# An antibody Fv against Na(+)-translocating NADH-quinone reductase subunit F

The target was Na(+)-translocating NADH-quinone reductase subunit F: MKELTLVTKLGESHEVIIEKNMTIVKLAKKNKIQWGHACERGICAQCRTKVLEGAEFLNEVTKEEKLRLKKAERQDHYRLGCQIQVQEEGPVRLWHVPY

The starting Fv, numbered sequentially along each chain, was: VH: EVQLVESGGGLVQPGGSLRLSCAASGFTVDFSRVNWVRQAPGKGLEWVGEIIAYDGFSTTHYAESVKGRFTISRDDSKNSLYLQMNSLKTEDTAVYYCARADFDDGSDEDDDTGLDPWGQGTTVTVSS VL: DIVMTQTPLSLSVTPGQPASISCKSSQSLQDSKGNNYLNWVLQKPGQSPQRLIYEASNRDSGVPDRFSGSGSGTDFTLKISRVEAEDVGVYYCMQTKDHYTFGQGTKLEIK

Predicted complex (target, then binder):
């Protein structure tokens, strides 16, 4: 069952099978979906992602995300795709919104 | 106690270069956000730029007025940050402060509450 | 990119009287949860800037309760209920939502 929707920066929606212990950047790459990034360390932020639905099924915001993203961004549901993992099954909808 | 101490200010001619230092204590510069802010004589405060540092890596952002001329860097062994200023202009004359962006990786509510603390400042004069 | 505009730029107040400083931003400083990313900063004569108020209305540790901040979105106010001699200095509003941008400053003097 596909419970994860990845929306590219151009607005194309892709339904993907959830895989635990895999970051969204890695999952997008495995599924040949363009999800920009220059690093996977949470510093460059080219993988910035807006959580449209299902934040409760994701891992907690990492300390790398707290350092790199302003509190205002995090309160507006922005995260970093190289830090996000789906940890529980449920509907999740993510949008790639790079700077 | 968290403290920041700037140094390296002085008199320099237009077109010259100068490097300012910001020595940190009470926190590590690796895993922090630190900012440079300046104040021209008799004028208000102006943000210059920031460095966000994590695990030996960093990213920097600059005000448009200094982009391409100023560079922020770090030296973890000295727990210090630097502001390299090149192609200096008379309008760069100011007191330069470093200031830590308030960050707490344990609590979202006490995070990002502004700049605290500020250093005491170092004076740069760009004059012929 | 966010422009901050303070009024007035200068204030002369009799001790014991109130003071009020206005700050307006060119863009909303509010997030989707209602937090307002606005600081008030005081620079006393010959000193470094110091934080007074964060998130529009929260007093920093050690700041007297005669200082109060209010406002939301694009319009913010700092009030001092009874001005004292040690309140002399320049007050800046500063947005913290997108990097940092300062207002022009309001110089407070005792008359």
């Amino acid at each position: 069952m596909k419970e994860l929707t990845l929306v590219t920066k151009l607005g194309e929606s892709h339904e993907v099978i959830i895989e635990k212990n895999m970051t969204i950047v890695k999952l997008a790459k495995k599924n040949k979906i363009q999800w920009g990034h220059a690093c996977e360390r949470g510093i460059c932020a080219q993988c910035r992602t807006k959580v449209l639905e299902g934040a409760e099924f994701l891992n907690e915001v990492t300390k790398e995300e707290k350092l790199r993203l302003k509190k205002a961004e995090r309160q507006d549901h922005y995260r970093l795709g190289c830090q996000i993992q789906v940890q529980e099954e449920g509907p999740v909808r993510l949008w790639h919104v790079p700077y | 106690e968290v403290q920041l101490v700037e140094s390296g200010g002085g008199l320099v001619q237009p077109g010259g270069s100068l490097r300012l230092s910001c020595a940190a204590s009470g926190f590590t510069v690796d895993f922090s956000r630190v900012n440079w802010v300046r104040q021209a004589p008799g004028k208000g405060l102006e943000w210059v730029g920031e460095i966000i540092a994590y695990d030996g890596f960093s990213t920097t952002h600059y005000a448009e007025s200094v982009k391409g001329r100023f560079t922020i860097s770090r030296d973890d062994s000295k727990n210090s940050l630097y502001l390299q200023m090149n192609s200096l202009k008379t309008e760069d004359t100011a007191v330069y402060y470093c200031a830590r962006a308030d960050f707490d990786d344990g609590s979202d509510e006490d995070d990002d509450t502004g700049l605290d603390p500020w250093g005491q400042g170092t004076t740069v004069t760009v004059s012929s | 990119d966010i422009v901050m505009t303070q009024t007035p730029l200068s204030l002369s107040v009799t001790p014991g009287q109130p003071a009020s400083i206005s700050c307006k931003s060119s863009q909303s400083l509010q997030d989707s949860k209602g937090n307002n990313y606005l600081n008030w900063v005081l620079q006393k004569p010959g000193q470094s800037p110091q934080r007074l108020i964060y998130e529009a209305s929260n007093r920093d540790s050690g700041v007297p309760d005669r200082f109060s901040g209010s406002g939301s979105g694009t319009d913010f106010t700092l009030k001092i209920s009874r001005v004292e001699a040690e309140d002399v200095g320049v007050y800046y509003c500063m947005q913290t939502k997108d990097h940092y941008t300062f207002g022009q400053g309001t110089k407070l003097e005792i008359k």

All structures and binding effects described here were computed, and would need to be confirmed by experiment.

## The heavy-chain loops

With heavy R33N swapped in, the Fv was predicted to be a far weaker binder than the starting design. Heavy R33, in CDR-H1, had lain against target L67 and hydrogen-bonded to its backbone, despite the nearby positive charge of target K70. The mutant could not be placed reliably on the target. Asparagine removed the charge conflict, but was perhaps too short to keep either contact.

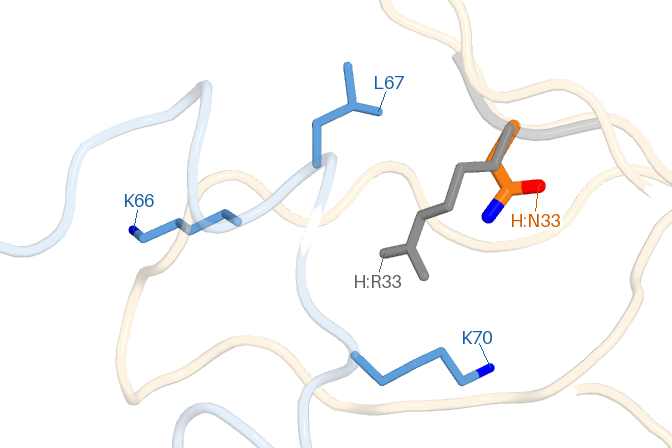
Heavy R33N laid onto the earlier pose near target K66, L67 and K70, with the old side chain gray, the new one orange and target residues blue. The close-ups each come from a single predicted structure, whose polar contacts are dashed; only those that persist from model to model count as bonds in the text.

Carrying heavy S58N, the Fv formed a much weaker modelled interaction than the starting design. This CDR-H2 serine had only grazed target I43, and no dependable binding geometry emerged for the asparagine. So faint a contact did not explain so large a loss.

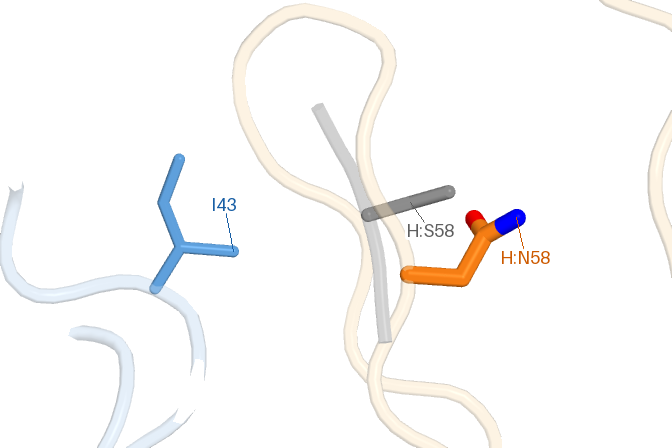
Heavy S58N beside target I43.

Following heavy E109W, in CDR-H3, the complex was computed to be less stable than the starting one. The glutamate had made only marginal contact with target K71, and the mutant's placement was uncertain. Trading an acid for a bulky, neutral ring may have sacrificed longer-range attraction to this basic stretch of the target.

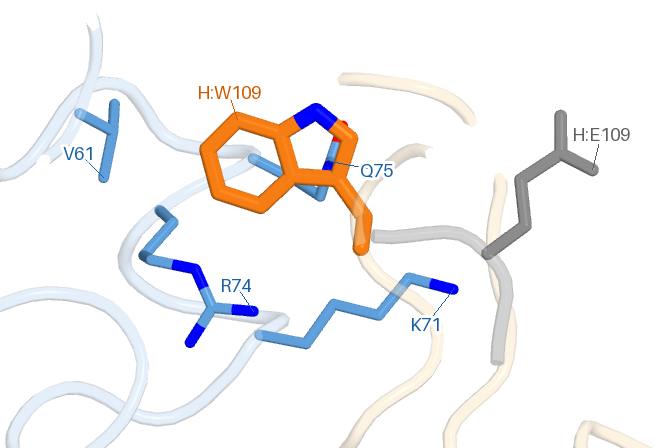
Heavy E109W laid onto the earlier pose, with target V61, K71, R74 and Q75.

The predicted affinity conferred by heavy R33Q trailed far behind that of the starting design. No convincing arrangement replaced the one in which arginine had held target L67. Glutamine is longer than asparagine and can also donate hydrogen bonds, but apparently could not stand in for arginine's full reach and guanidinium group.

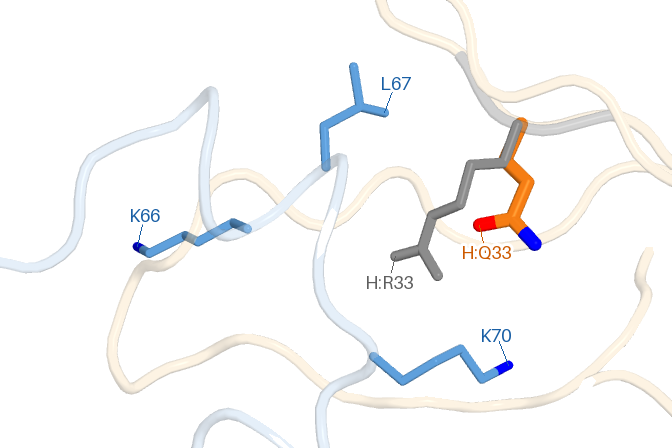
Heavy R33Q laid onto the earlier pose, with target K66, L67 and K70.

After heavy S58Y, the Fv was expected to bind much less tightly than the starting design. The serine's slight contact with target I43 again offered little explanation, and the mutant's contacts could not be assigned. Since both an amide and an aromatic ring fared badly, the loop may have needed a small residue here.

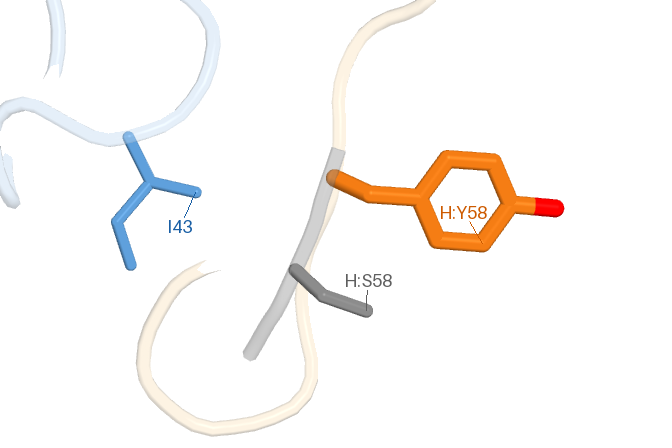
Heavy S58Y beside target I43.

Heavy R33G was flagged as probably far looser in binding than the starting design, which remained the best design so far. Glycine left no side chain to meet target L67, and the model gave no clear binding mode. All three replacements had removed the like charge near target K70, suggesting that arginine's contacts were worth more than any repulsion cost.

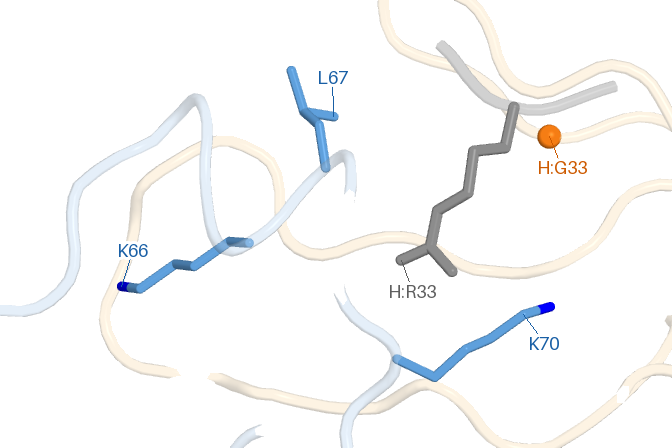
Heavy R33G with target K66, L67 and K70.

## Heavy CDR-H2 at target R41 and I43

Swapping in heavy F57L gave a stronger predicted binder than the starting design. Phenylalanine had rested against target R41, whereas leucine met both R41 and I43. Nearby, heavy I52 gained contact with target R68, and heavy Y54 exchanged its hydrogen bond to target E64 for bonds to the backbone of target R41 and G42. The smaller, branched side chain may have let the loop settle more snugly. The swap was carried forward.

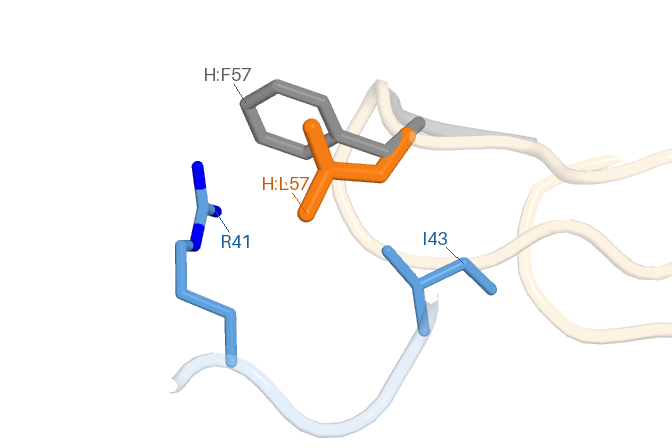
Heavy F57L with target R41 and I43.

## The light-chain loops

With light Y37E added, the computed interaction was far weaker than that of the best design so far. The CDR-L1 tyrosine had packed against target K71 and A72, while the mutant had no trustworthy placement. An acid might seem a natural partner for lysine, but this position probably depended on the ring's broad packing surface.

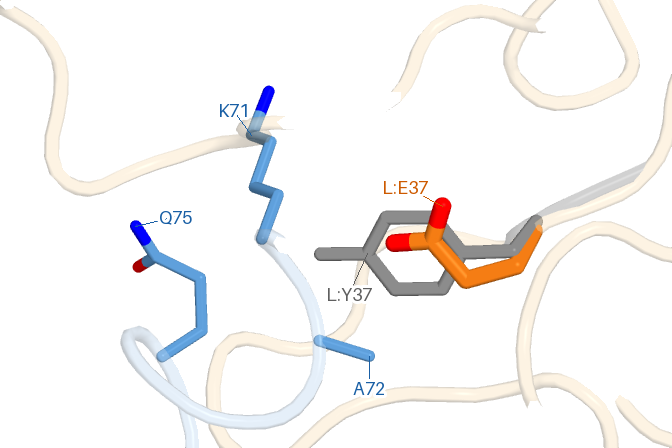
Light Y37E laid onto the earlier pose, with target K71, A72 and Q75.

Following light D31S, also in CDR-L1, the modelled complex was much less stable than that of the best design so far. The aspartate had leaned on target Q75, and the serine mutant's orientation was unresolved. Serine is shorter and uncharged, but the contacts alone did not account for the size of the drop.

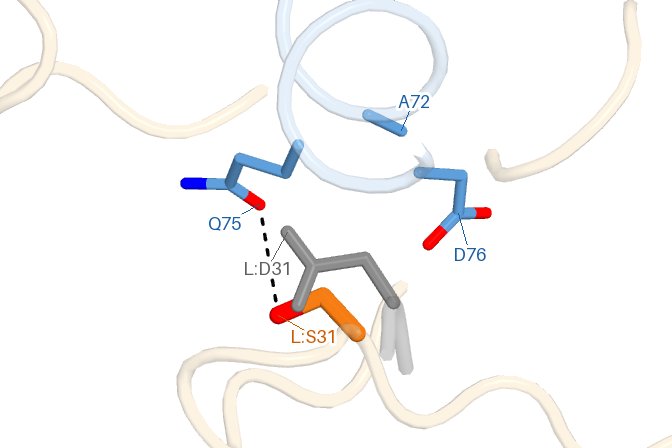
Light D31S with target A72, Q75 and D76.

The predicted affinity conferred by light H99D exceeded that of the best design so far. Histidine and aspartate alike only brushed target K70 from CDR-L3. The new contacts arose in CDR-H3, where heavy D104 packed and formed a salt bridge with target K66, and heavy D111 came against target K71. Extra negative charge plausibly suited this lysine-rich surface, although its link to the heavy-chain changes was unclear. The swap was kept alongside heavy F57L.

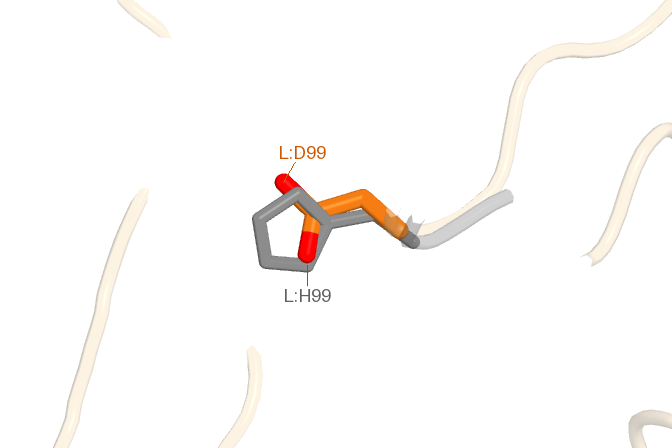
Light H99D, with no target residue close enough to be drawn.

## The tip of heavy CDR-H2

After heavy G56D, the Fv was expected to bind more tightly than the best design so far. Glycine had made no consistent contact, whereas aspartate formed a salt bridge with target R41. Neighbouring heavy D55 lost its own salt bridge and backbone hydrogen bond to that arginine. The bridge had thus changed hands, perhaps to a better-placed acid. This swap joined the two already retained.

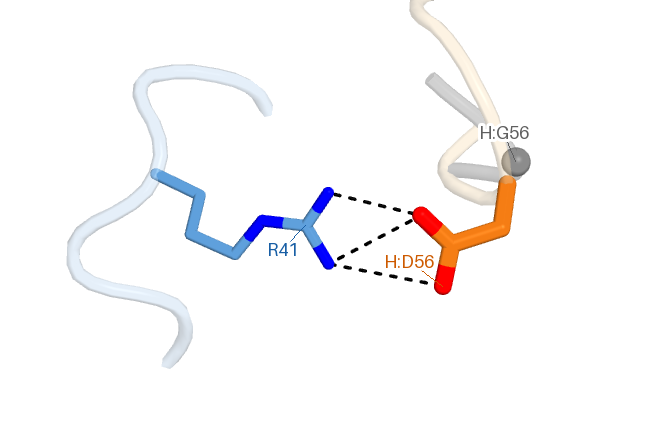
Heavy G56D beside target R41.

Heavy L57F, which restored the original phenylalanine, was predicted to loosen binding relative to the best design so far. The ring touched target R41 and I43 just as leucine had, but heavy D56 lost its salt bridge to R41. Leucine had now been favored in two backgrounds, possibly because the larger ring hindered its neighbours' contacts, and it stayed.

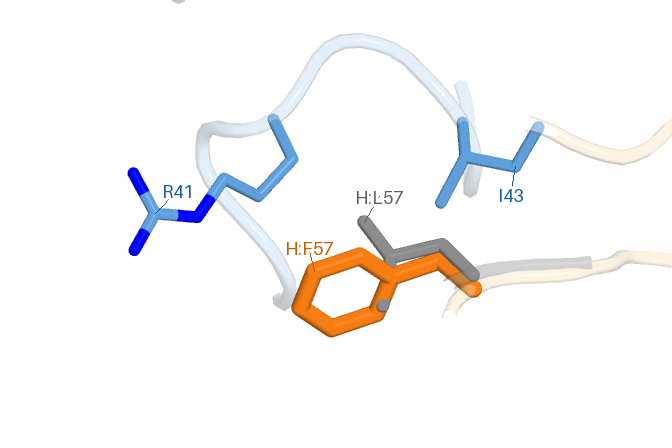
Heavy L57F with target R41 and I43.

## The light chain around target A72 and Q75

With light K97D swapped in, the Fv ended up a far weaker predicted binder than the best design so far. This CDR-L3 lysine had packed against target A72, and the mutant could not be positioned with confidence. Aspartate lacks lysine's long aliphatic stem, which may have mattered more here than complementing the target's positive charge.

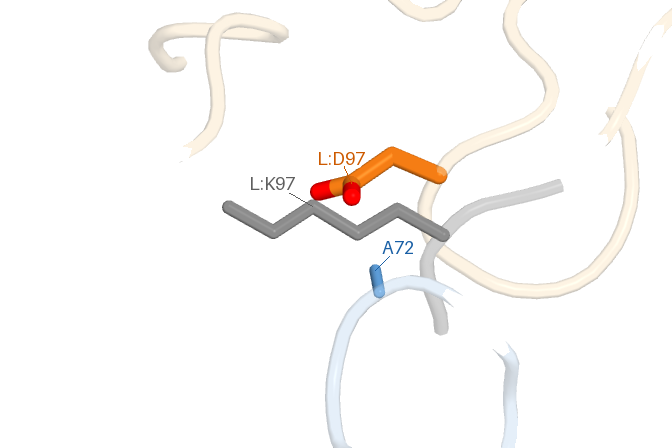
Light K97D beside target A72.

Carrying light D31I, the Fv made a much weaker computed interaction than the best design so far. Isoleucine preserved the packing on target A72 and Q75 that aspartate made in this background, but light K97 lost its contact with A72. Together with the serine result, this suggested that the carboxylate helped organize the light-chain loops.

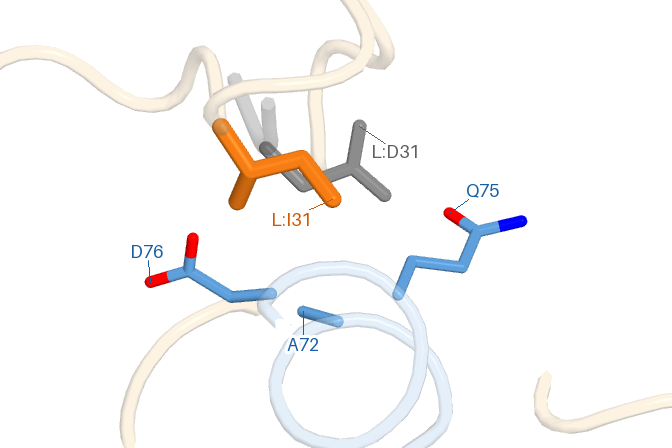
Light D31I with target A72, Q75 and D76.

Following light N35L, the complex was predicted to be about as stable as that of the best design so far. Both side chains merely skimmed target K71 and Q75, so polarity probably mattered little at this edge of CDR-L1. The swap was not retained.

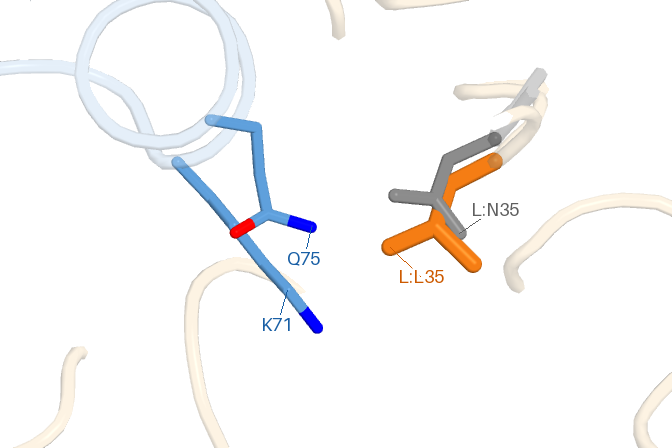
Light N35L with target K71 and Q75.

The computed affinity conferred by light K33S roughly equalled that of the best design so far. The CDR-L1 lysine had lain against target Q75, and serine hydrogen-bonded to it instead. One contact apparently compensated for the other, and the lysine stayed.

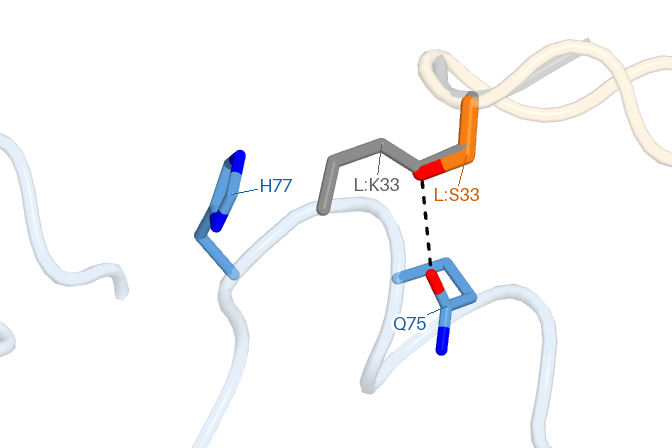
Light K33S with target Q75 and H77.

## The interface as a whole

The best design overall combined heavy G56D/F57L with light H99D and was predicted to bind far better than the start: VH: EVQLVESGGGLVQPGGSLRLSCAASGFTVDFSRVNWVRQAPGKGLEWVGEIIAYDDLSTTHYAESVKGRFTISRDDSKNSLYLQMNSLKTEDTAVYYCARADFDDGSDEDDDTGLDPWGQGTTVTVSS VL: DIVMTQTPLSLSVTPGQPASISCKSSQSLQDSKGNNYLNWVLQKPGQSPQRLIYEASNRDSGVPDRFSGSGSGTDFTLKISRVEAEDVGVYYCMQTKDDYTFGQGTKLEIK

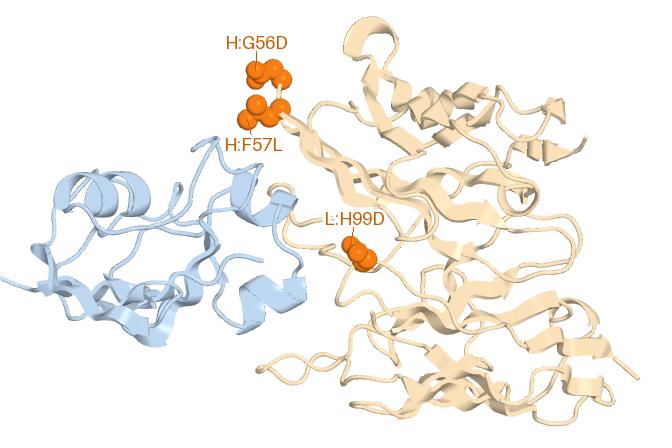
The final complex, with the target pale blue, the binder pale orange and side chains that differ from the start as orange spheres.

The predictions favored a binder that met this basic surface with well-placed acids. In the final model, heavy D56, D104, D111 and D112 paired with target R41, K66, R74 and K70 respectively, and light E55 with target K71. Of these positions, only heavy 56 was varied. Aspartate was also preferred to histidine at light 99, despite little direct contact.

Packing accompanied the charges. Target L67 was surrounded by the hydrophobic side chains of heavy F31, I52, Y54 and F103, and its backbone was held by heavy R33. The predictions favored keeping that arginine, along with leucine at heavy 57, a small serine at heavy 58, and light D31, Y37 and K97 around target A72. Light 33 and 35 each tolerated the one swap tried.

They disfavored shortening heavy R33, enlarging heavy 57 or 58, replacing the acids at light 31 or heavy 109 with neutral residues, and putting acids at light 37 or 97, where a ring or long side chain had supplied packing.